The starting design is a 69-residue helical minibinder modelled against Sesquipedalian-1 from Pancrustacea. Every structure and every change in binding here is a computed prediction, not a measurement.

Target sequence: MKINEKNLCVFATSPPFDCEGFLNKRGEINKAFQRRYFVLKGNLLFYFEKKGDREPLGLIIVEGCTIELSEESDQYCFEIAFNGNRTYILSADSQEMMENWMKALTCAGYEYKKLVVAELQRQLEEIEFSRNSKL

Starting binder: NISEEELSKKIVELARKIAKIAEKELPKEKKEVFGSPVDEYSDIELIIAANLYSGFFPPGKLKKLLENN

Modelled complex:
């Protein structure tokens, strides 16, 4: 990975988070559900083998996907679907947990990206102002 | 209205501009977010870098803005 992995790991483990908690994640090939600790910060969805781990097991970028109810499990199941690509199947321990996660993940797409564009634009303008002040 | 796809393209564009400046002009801490020459990043890697670069954006602000709108 070309991005600084230390900064990514620090980011993934530094509160506060937009949403966090245990979810059961189905394996792509095995189809068995495995319990993972999930952390959402912005549109980066990290998951860990255990709560308190210093390094994430994986990263799902909430980009170009839909968040929908799923019937792949008996209860509280939803999916993160990437058109023409992988679908992640997740199961929560309660209706409330499922609804909170679906709401948070839905917001992580469009509305979060608007905030990121605004912040990057602001920082670029700040850099450009500093450069002009040195002239 | 700007589509989600157009927002993603804008993020990539802005992150690439900042990364080019970071290679030459920005403090070490901001350079370390990008780690490698800007021409070696994919669009996905630039989206990740943008999150890390702007990662001082307070968590929960997205939810608060949605509740106010």
């Amino acid at each position: 990975m070309k991005i600084n992995e230390k900064n990514l790991c620090v980011f993934a483990t530094s509160p506060p988070f937009d949403c966090e908690g245990f979810l059961n994640k189905r394996g792509e090939i095995n189809k068995a559900f495995q319990r993972r600790y999930f952390v959402l910060k912005g549109n980066l969805l990290f998951y860990f083998e255990k709560k308190g781990d210093r390094e994430p097991l994986g990263l799902i970028i909430v980009e170009g996907c839909t968040i929908e109810l799923s019937e792949e499990s008996d209860q509280y199941c939803f999916e993160i679907a990437f058109n023409g690509n992988r679908t992640y199947i997740l199961s929560a321990d309660s209706q409330e947990m499922m609804e909170n996660w679906m709401k948070a993940l839905t917001c992580a797409g469009y509305e979060y990206k608007k905030l990121v564009v605004a912040e990057l634009q602001r920082q670029l303008e700040e850099i450009e102002f500093s450069r002009n002040s040195k002239l | 209205n700007i589509s989600e796809e157009e927002l993603s393209k804008k993020i990539v564009e802005l992150a690439r501009k900042i990364a080019k400046i970071a290679e030459k002009e920005l403090p070490k801490e901001k350079k370390e977010v990008f780690g490698s020459p800007v021409d070696e990043y994919s669009d996905i890697e630039l989206i990740i870098a943008a999150n890390l670069y702007s990662g001082f954006f307070p968590p929960g602000k997205l939810k608060k803005l949605l509740e106010n709108n």

Binder helix 1 runs along the target's C-terminal helix, laying L7, I11, L14 and I18 against a stretch from target Y110 to L124. Binder E4 and E25 form salt bridges with target K113 and R131. From helix 3, binder I48 and L52 cover target I3, L8, F11 and I61, while binder N51 hydrogen-bonds to target N43 and Y112. All swaps are in the binder.

## Design 1

Calculations indicate that I18->Y + F34->Q disfavors complex formation. Binder I18 touches target L120 and L124, whereas tyrosine keeps only L124 and may suit this aliphatic surface less well. Position 34 is peripheral with either side chain, though binder E40 and Y41 each lose an interaction with target K2. The starting design remains the incumbent, the best so far.

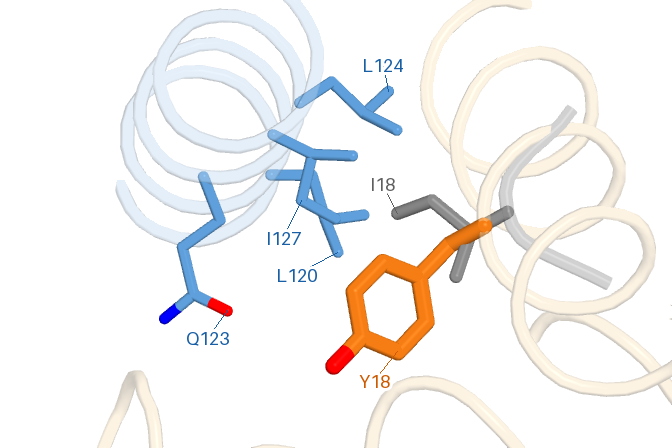
I18->Y beside target L120 and L124, with the old side chain gray, the new one orange and target residues blue. Only one of the repeated predictions is pictured each time, with dashes for its possible hydrogen bonds; the discussion ignores those that don't recur across predictions.

## Design 2

L14->K + K17->R + E45->D improves predicted binding. Binder K14 keeps leucine's contacts with target V117 and L120, reaches L124 and hydrogen-bonds to Q121, as suits a long hydrocarbon stem with a polar tip. Binder R17 adds a salt bridge to target E128, and D45 a hydrogen bond to the backbone of target K2. Any of these could contribute, and all three swaps carry forward.

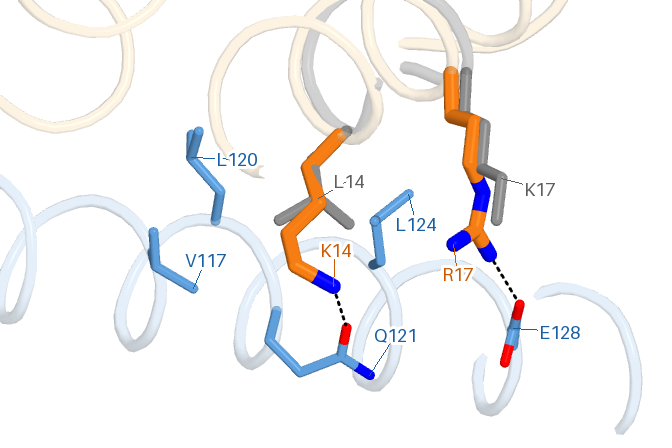
L14->K and K17->R with target V117, L120, Q121, L124 and E128.

## Design 3

Predicted affinity after I2->F + A49->R: sharply reduced. In the incumbent, I2 bonds to target Y110 through its backbone and A49 only grazes target I3. The variant cannot be placed reliably, so contacts do not explain the loss. Both swaps are dropped.

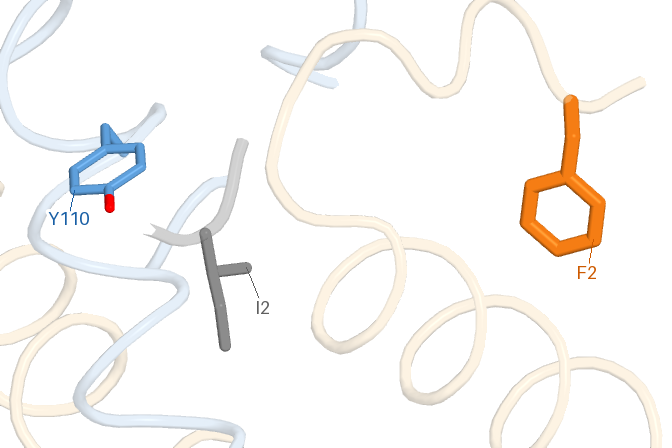
I2->F near target Y110, with the variant laid onto the earlier pose.

## Design 4

S8->K + E25->Y + Y41->D + L62->Y is calculated to strongly disfavor the complex. No dependable pose emerges. Binder S8 had hydrogen-bonded to target E63 and K113, and binder E25 had paired with target R131, a salt bridge tyrosine cannot make. Positions 41 and 62 also touched the target, so the cause is unresolved. The incumbent stays.

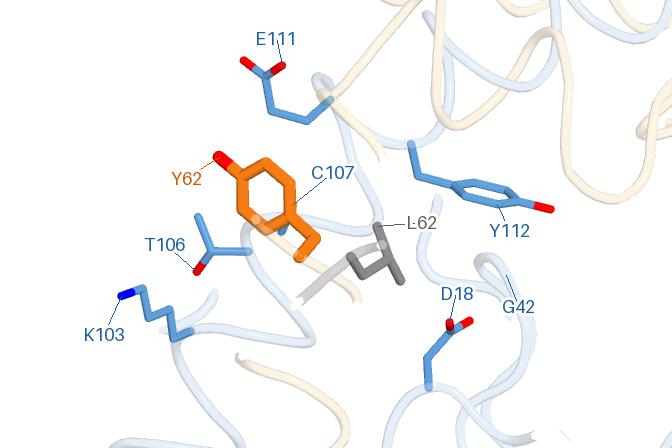
L62->Y overlaid on the earlier pose, near target D18, C107 and Y112.

## Design 5

Relative to the incumbent, G55->F improves modelled binding. Glycine makes no lasting contact, while the new ring rests on target V10, F11 and S14. Covering this largely hydrophobic patch probably supplies the gain, and replacing glycine may also steady helix 3. Next door, binder F56 picks up target N7. This single swap carries forward.

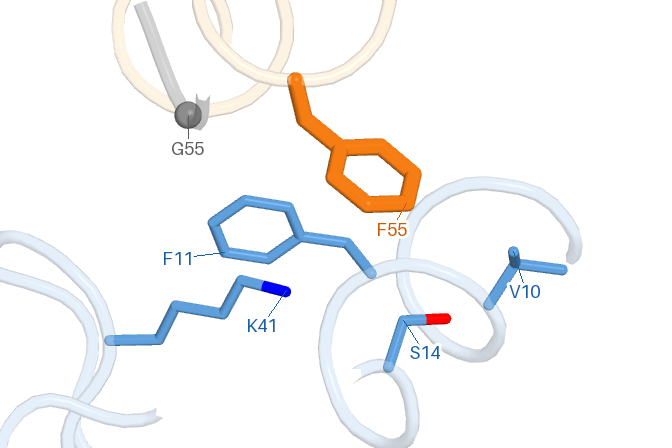
G55->F with target V10, F11 and S14.

## Design 6

Expected affinity after F56->Y: much lower. Binder F56 lies against target N7, and adding just a hydroxyl leaves the complex without a trustworthy arrangement. The contacts offer no reason why. F56 stays.

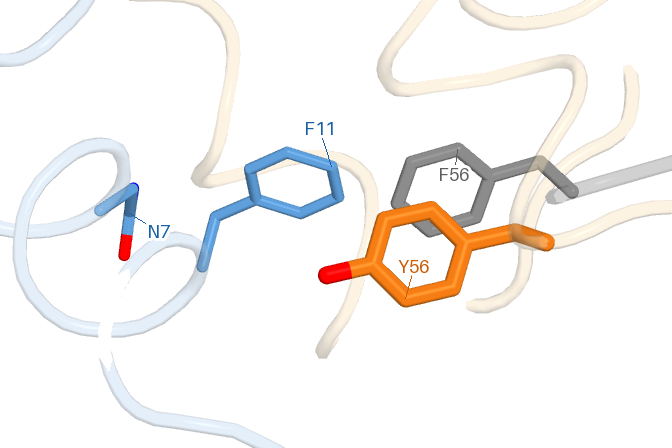
F56->Y near target N7 and F11.

## Design 7

The calculations weigh heavily against I2->E + S54->F. Beforehand, binder I2 has its backbone bond to target Y110, and S54 just brushes target E119. The variant's placement is too uncertain to show what either new side chain does, and the pair is set aside.

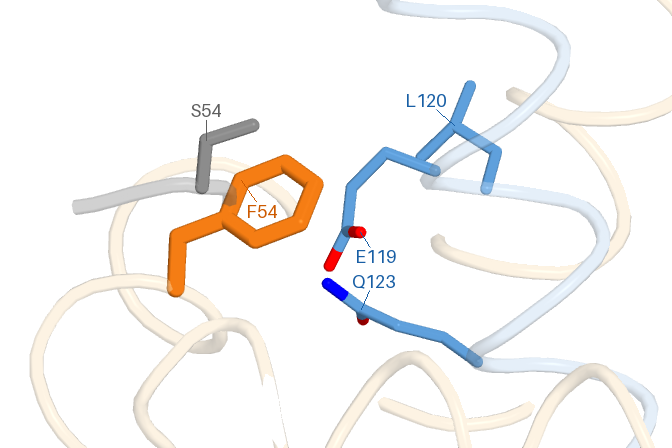
S54->F superimposed on the earlier pose, beside target E119, L120 and Q123.

## Design 8

I2->E + R17->K + A19->L + A22->M strengthens predicted binding. Binder E2 retains the backbone bond to target Y110, so glutamate here is not always harmful, and K17 stays on target L124. Positions 19 and 22 have no persistent target contact before or after; their larger hydrophobic side chains may help the binder's own packing. Elsewhere, binder Y53 gains a hydrogen bond to target Q123. All four swaps enter the incumbent.

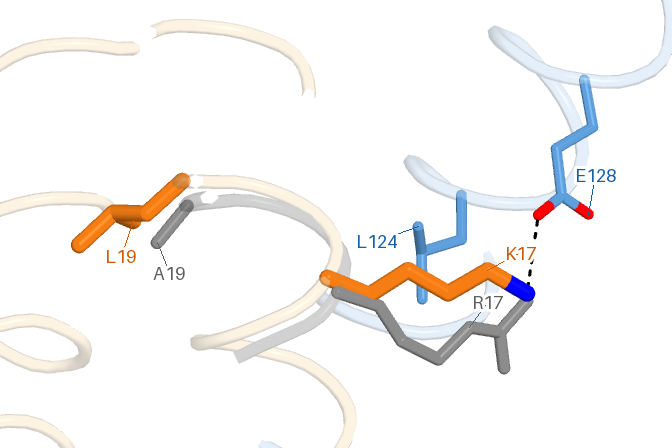
R17->K and A19->L with target L124 and E128.

## Design 9

Computed affinity after E25->W + N51->R + P59->F: greatly reduced. Binder N51 had fitted against target F11 and L44 while hydrogen-bonding to N43 and Y112, a site where arginine may be too long. Tryptophan also forfeits the salt bridge to target R131, while binder P59 had little contact to lose. With no reliable pose, these remain guesses. Nothing is kept.

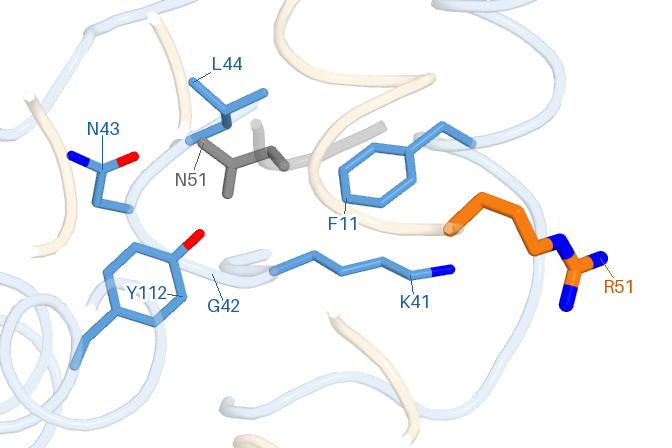
N51->R laid onto the earlier pose, among target F11, N43, L44 and Y112.

## Design 10

Tried on the current incumbent, F56->Y is calculated to strongly disfavor association. This time there is a pose: tyrosine hydrogen-bonds to target N7 but gives up phenylalanine's contact with target V10. Binder V33 and F34 lose backbone bonds to target N7 and N4, suggesting that the new polar contacts come at the expense of existing ones. F56 is retained.

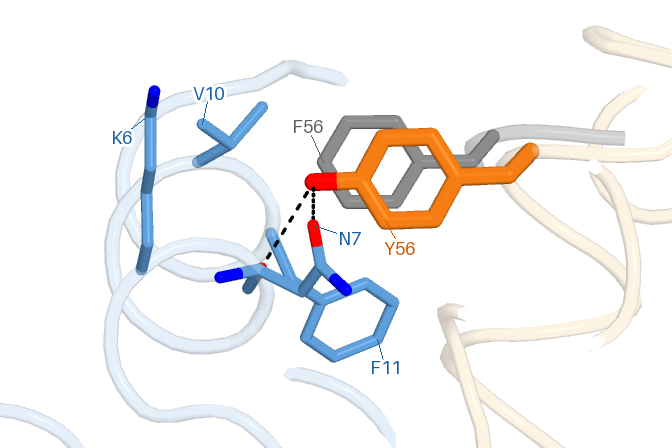
F56->Y with target K6, N7, V10 and F11.

## Design 11

E25->Q + F56->Y greatly weakens modelled binding and yields no credible pose. Glutamine removes the charge that paired with target R131, but the tyrosine swap alone already produces a large loss, so little can be said about position 25. The incumbent holds.

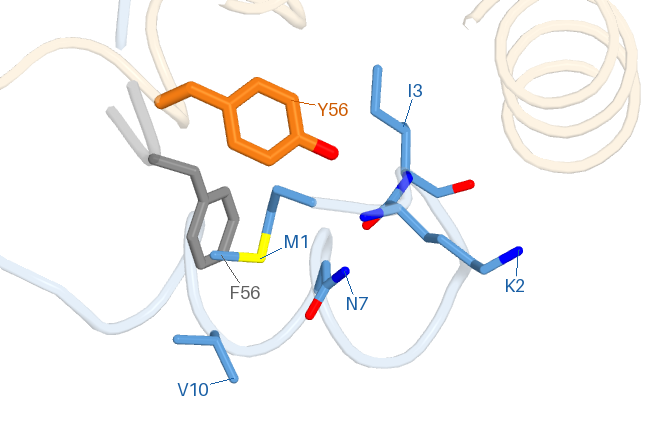
F56->Y with target residues including I3, N7 and V10.

## Design 12

Predicted affinity after K14->S + I18->A + E25->D + L52->A: far lower. Every swap shortens a contacting side chain. Binder K14 and I18 had covered target L120 and L124, E25 had reached target R131, and L52 had covered target L8 and F11. Lost packing is a plausible cause, though the variant settles into no clear pose. It is discarded.

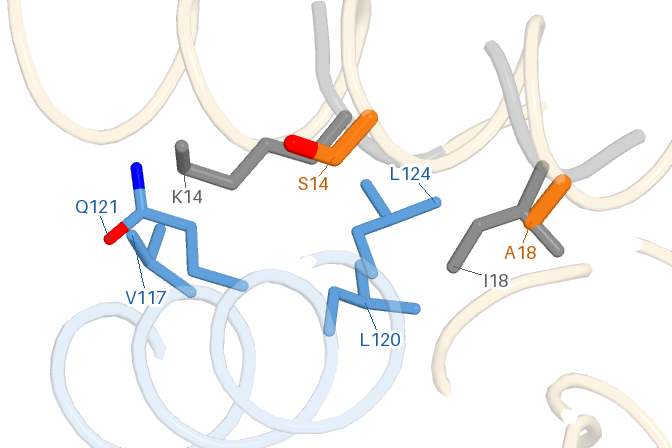
K14->S and I18->A with target V117, L120, Q121 and L124.

## Design 13

Calculations indicate that Y41->M + S54->F favors complex formation. Where serine had no stable contact, binder F54 lies across target V116, E119 and L120. Binder M41 largely lets go of target K2 and I3, so the ring seems the likelier contributor, although it is not tested alone. Its opposite fate in design 7 suggests that the surrounding sequence matters. Both swaps carry forward.

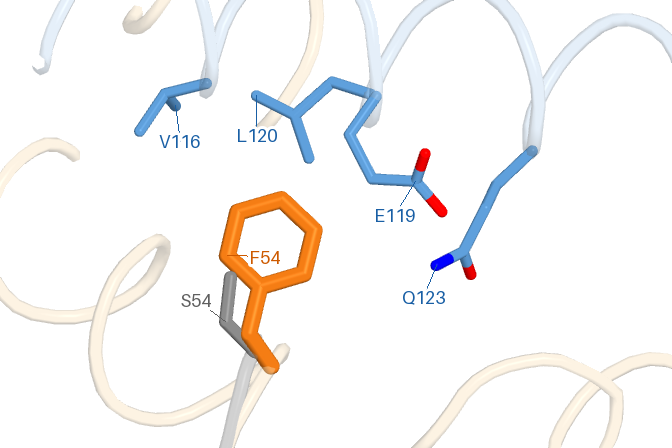
S54->F with target V116, E119 and L120.

## Design 14

F54->S + F55->G cuts predicted binding severely. Serine abandons target V116, E119 and L120, and glycine abandons target V10, F11 and S14. Restoring these two starting residues supports the view that hydrophobic coverage from this end of helix 3 matters. Both rings stay.

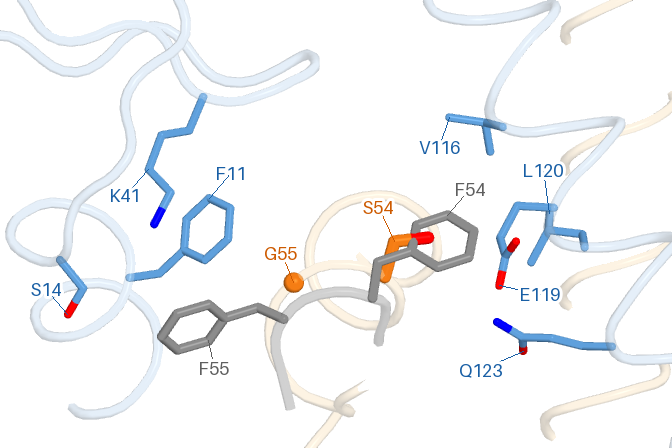
F55->G and F54->S with target F11, S14, V116, E119 and L120.

## Design 15

Expected affinity after E32->Q + G35->Q + L52->I: reduced. Binder Q32 preserves the backbone bonds to target N4 and N7, Q35 settles against target N4, and I52 still meets target L8 and F11. Binder N51 slips off target F11, perhaps because its new beta-branched neighbor alters the local fit, but it gains other contacts and the explanation is weak. The incumbent is unchanged.

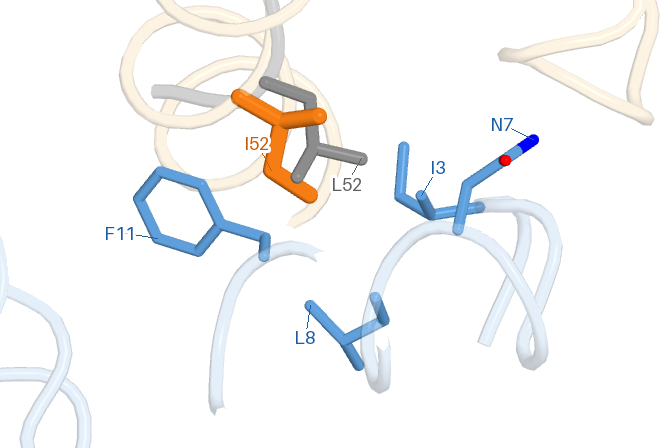
L52->I with target I3, N7, L8 and F11.

## Design 16

E2->K + I11->H + V33->I makes the complex far less favorable in the calculations. Binder I11 sat on target K113, V116 and V117; the more polar histidine leaves V116 and adds target Y110 and K114. Helix 1 appears to shift, as position 2 loses its bond to target Y110 and binder E4 its salt bridge to target K113. Position 33 keeps its backbone bond. No swap is adopted.

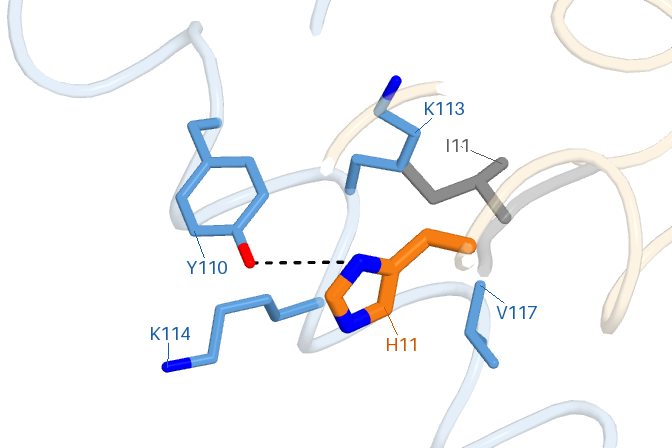
I11->H near target Y110, K113, K114 and V117, with the old binder laid onto the new pose.

## Design 17

Against the incumbent, L7->E + A50->F + K63->H lowers modelled binding steeply. Binder L7 spanned target Y110, K113, K114 and V117, but glutamate keeps only Y110, suggesting that those lysines offer this position their hydrocarbon stems more than their charges. Binder H63 loses target E126 and S130. Binder F50 does gain target V116 and L120, yet the set is dropped.

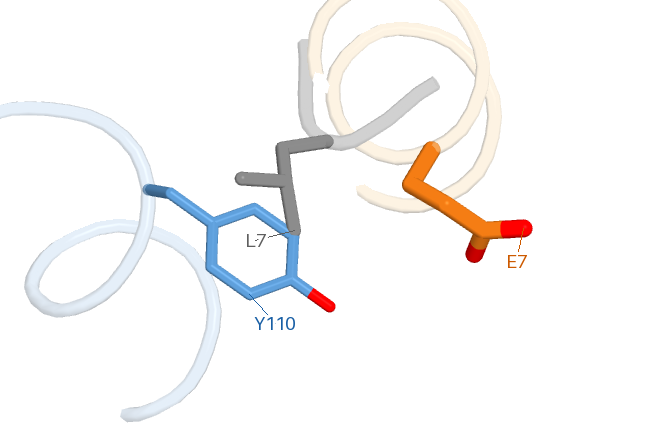
L7->E beside target Y110, with the old binder overlaid on the new pose.

## Design 18

Computed affinity after L52->Y: sharply lower. Leucine touches target L8 and F11, while tyrosine trades L8 for target I3, and binder S36 loses its packing against target K2. The site probably suits a compact aliphatic group better than a long, polar-tipped ring. L52 stays.

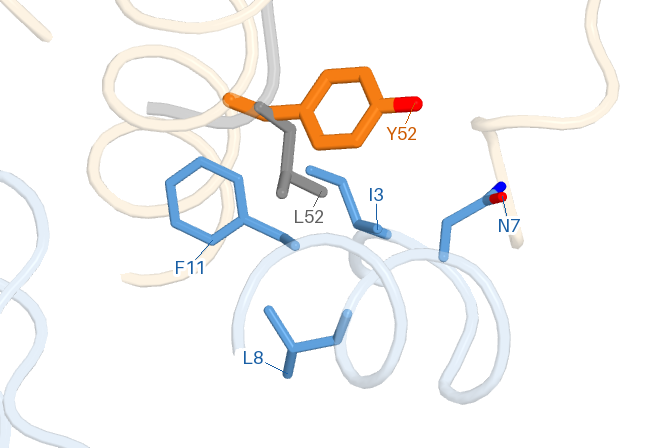
L52->Y among target I3, N7, L8 and F11.

## Design 19

Calculations find K14->L + F54->L + E67->K roughly neutral toward complex formation. Binder L54 reaches the same target residues as phenylalanine, hinting that aromaticity is dispensable there. Binder L14 gives up target L124 and the hydrogen bond to Q121, and binder K67 loses the bond to target S130. These losses may be minor or offset. The incumbent stands.

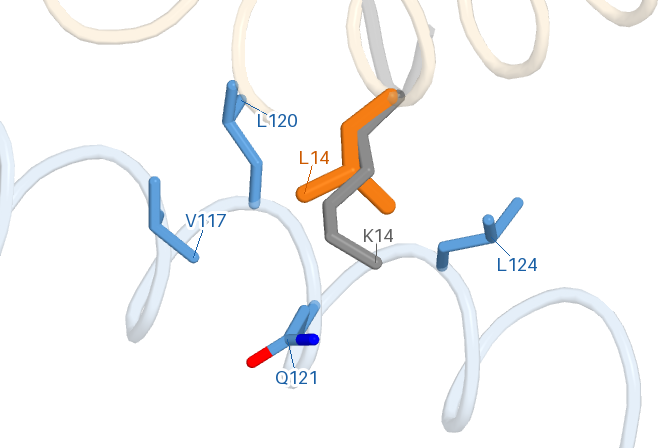
K14->L with target V117, L120, Q121 and L124.

## The resulting binder

Design 13 is the best overall, with a confidently modelled interface and far better predicted binding than the start. It carries I2->E + L14->K + A19->L + A22->M + Y41->M + E45->D + S54->F + G55->F, with position 17 back at lysine.

Final sequence: NESEEELSKKIVEKARKILKIMEKELPKEKKEVFGSPVDEMSDIDLIIAANLYFFFFPPGKLKKLLENN

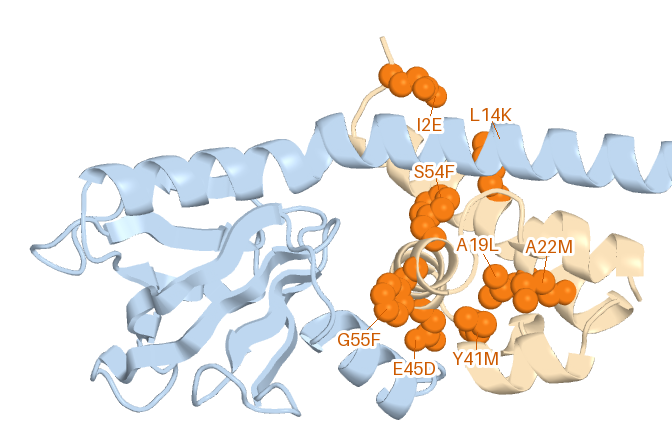
The final complex, with the target pale blue, the binder pale orange and side chains that differ from the start as orange spheres.

The predictions favor a binder that covers two largely hydrophobic surfaces. Along the target's C-terminal helix, that means aliphatic residues at binder positions 7, 11 and 18, a hydrocarbon-rich lysine or leucine at 14, and phenylalanine or possibly leucine at 54. On the patch around target F11, single swaps give the clearest evidence: phenylalanine over glycine at binder 55, leucine over tyrosine at 52, and phenylalanine over tyrosine at 56.

The favored designs also keep their polar anchors: binder E4 and S8 at target K113, binder N51 at target N43 and Y112, and backbone bonds to the target's N-terminal segment. The predictions argue against tyrosine at 52 or 56 and against stripping 54 and 55 together. Less certainly, since the swaps came in groups, they discourage polar residues at 7 or 11 and a long charged side chain at 51.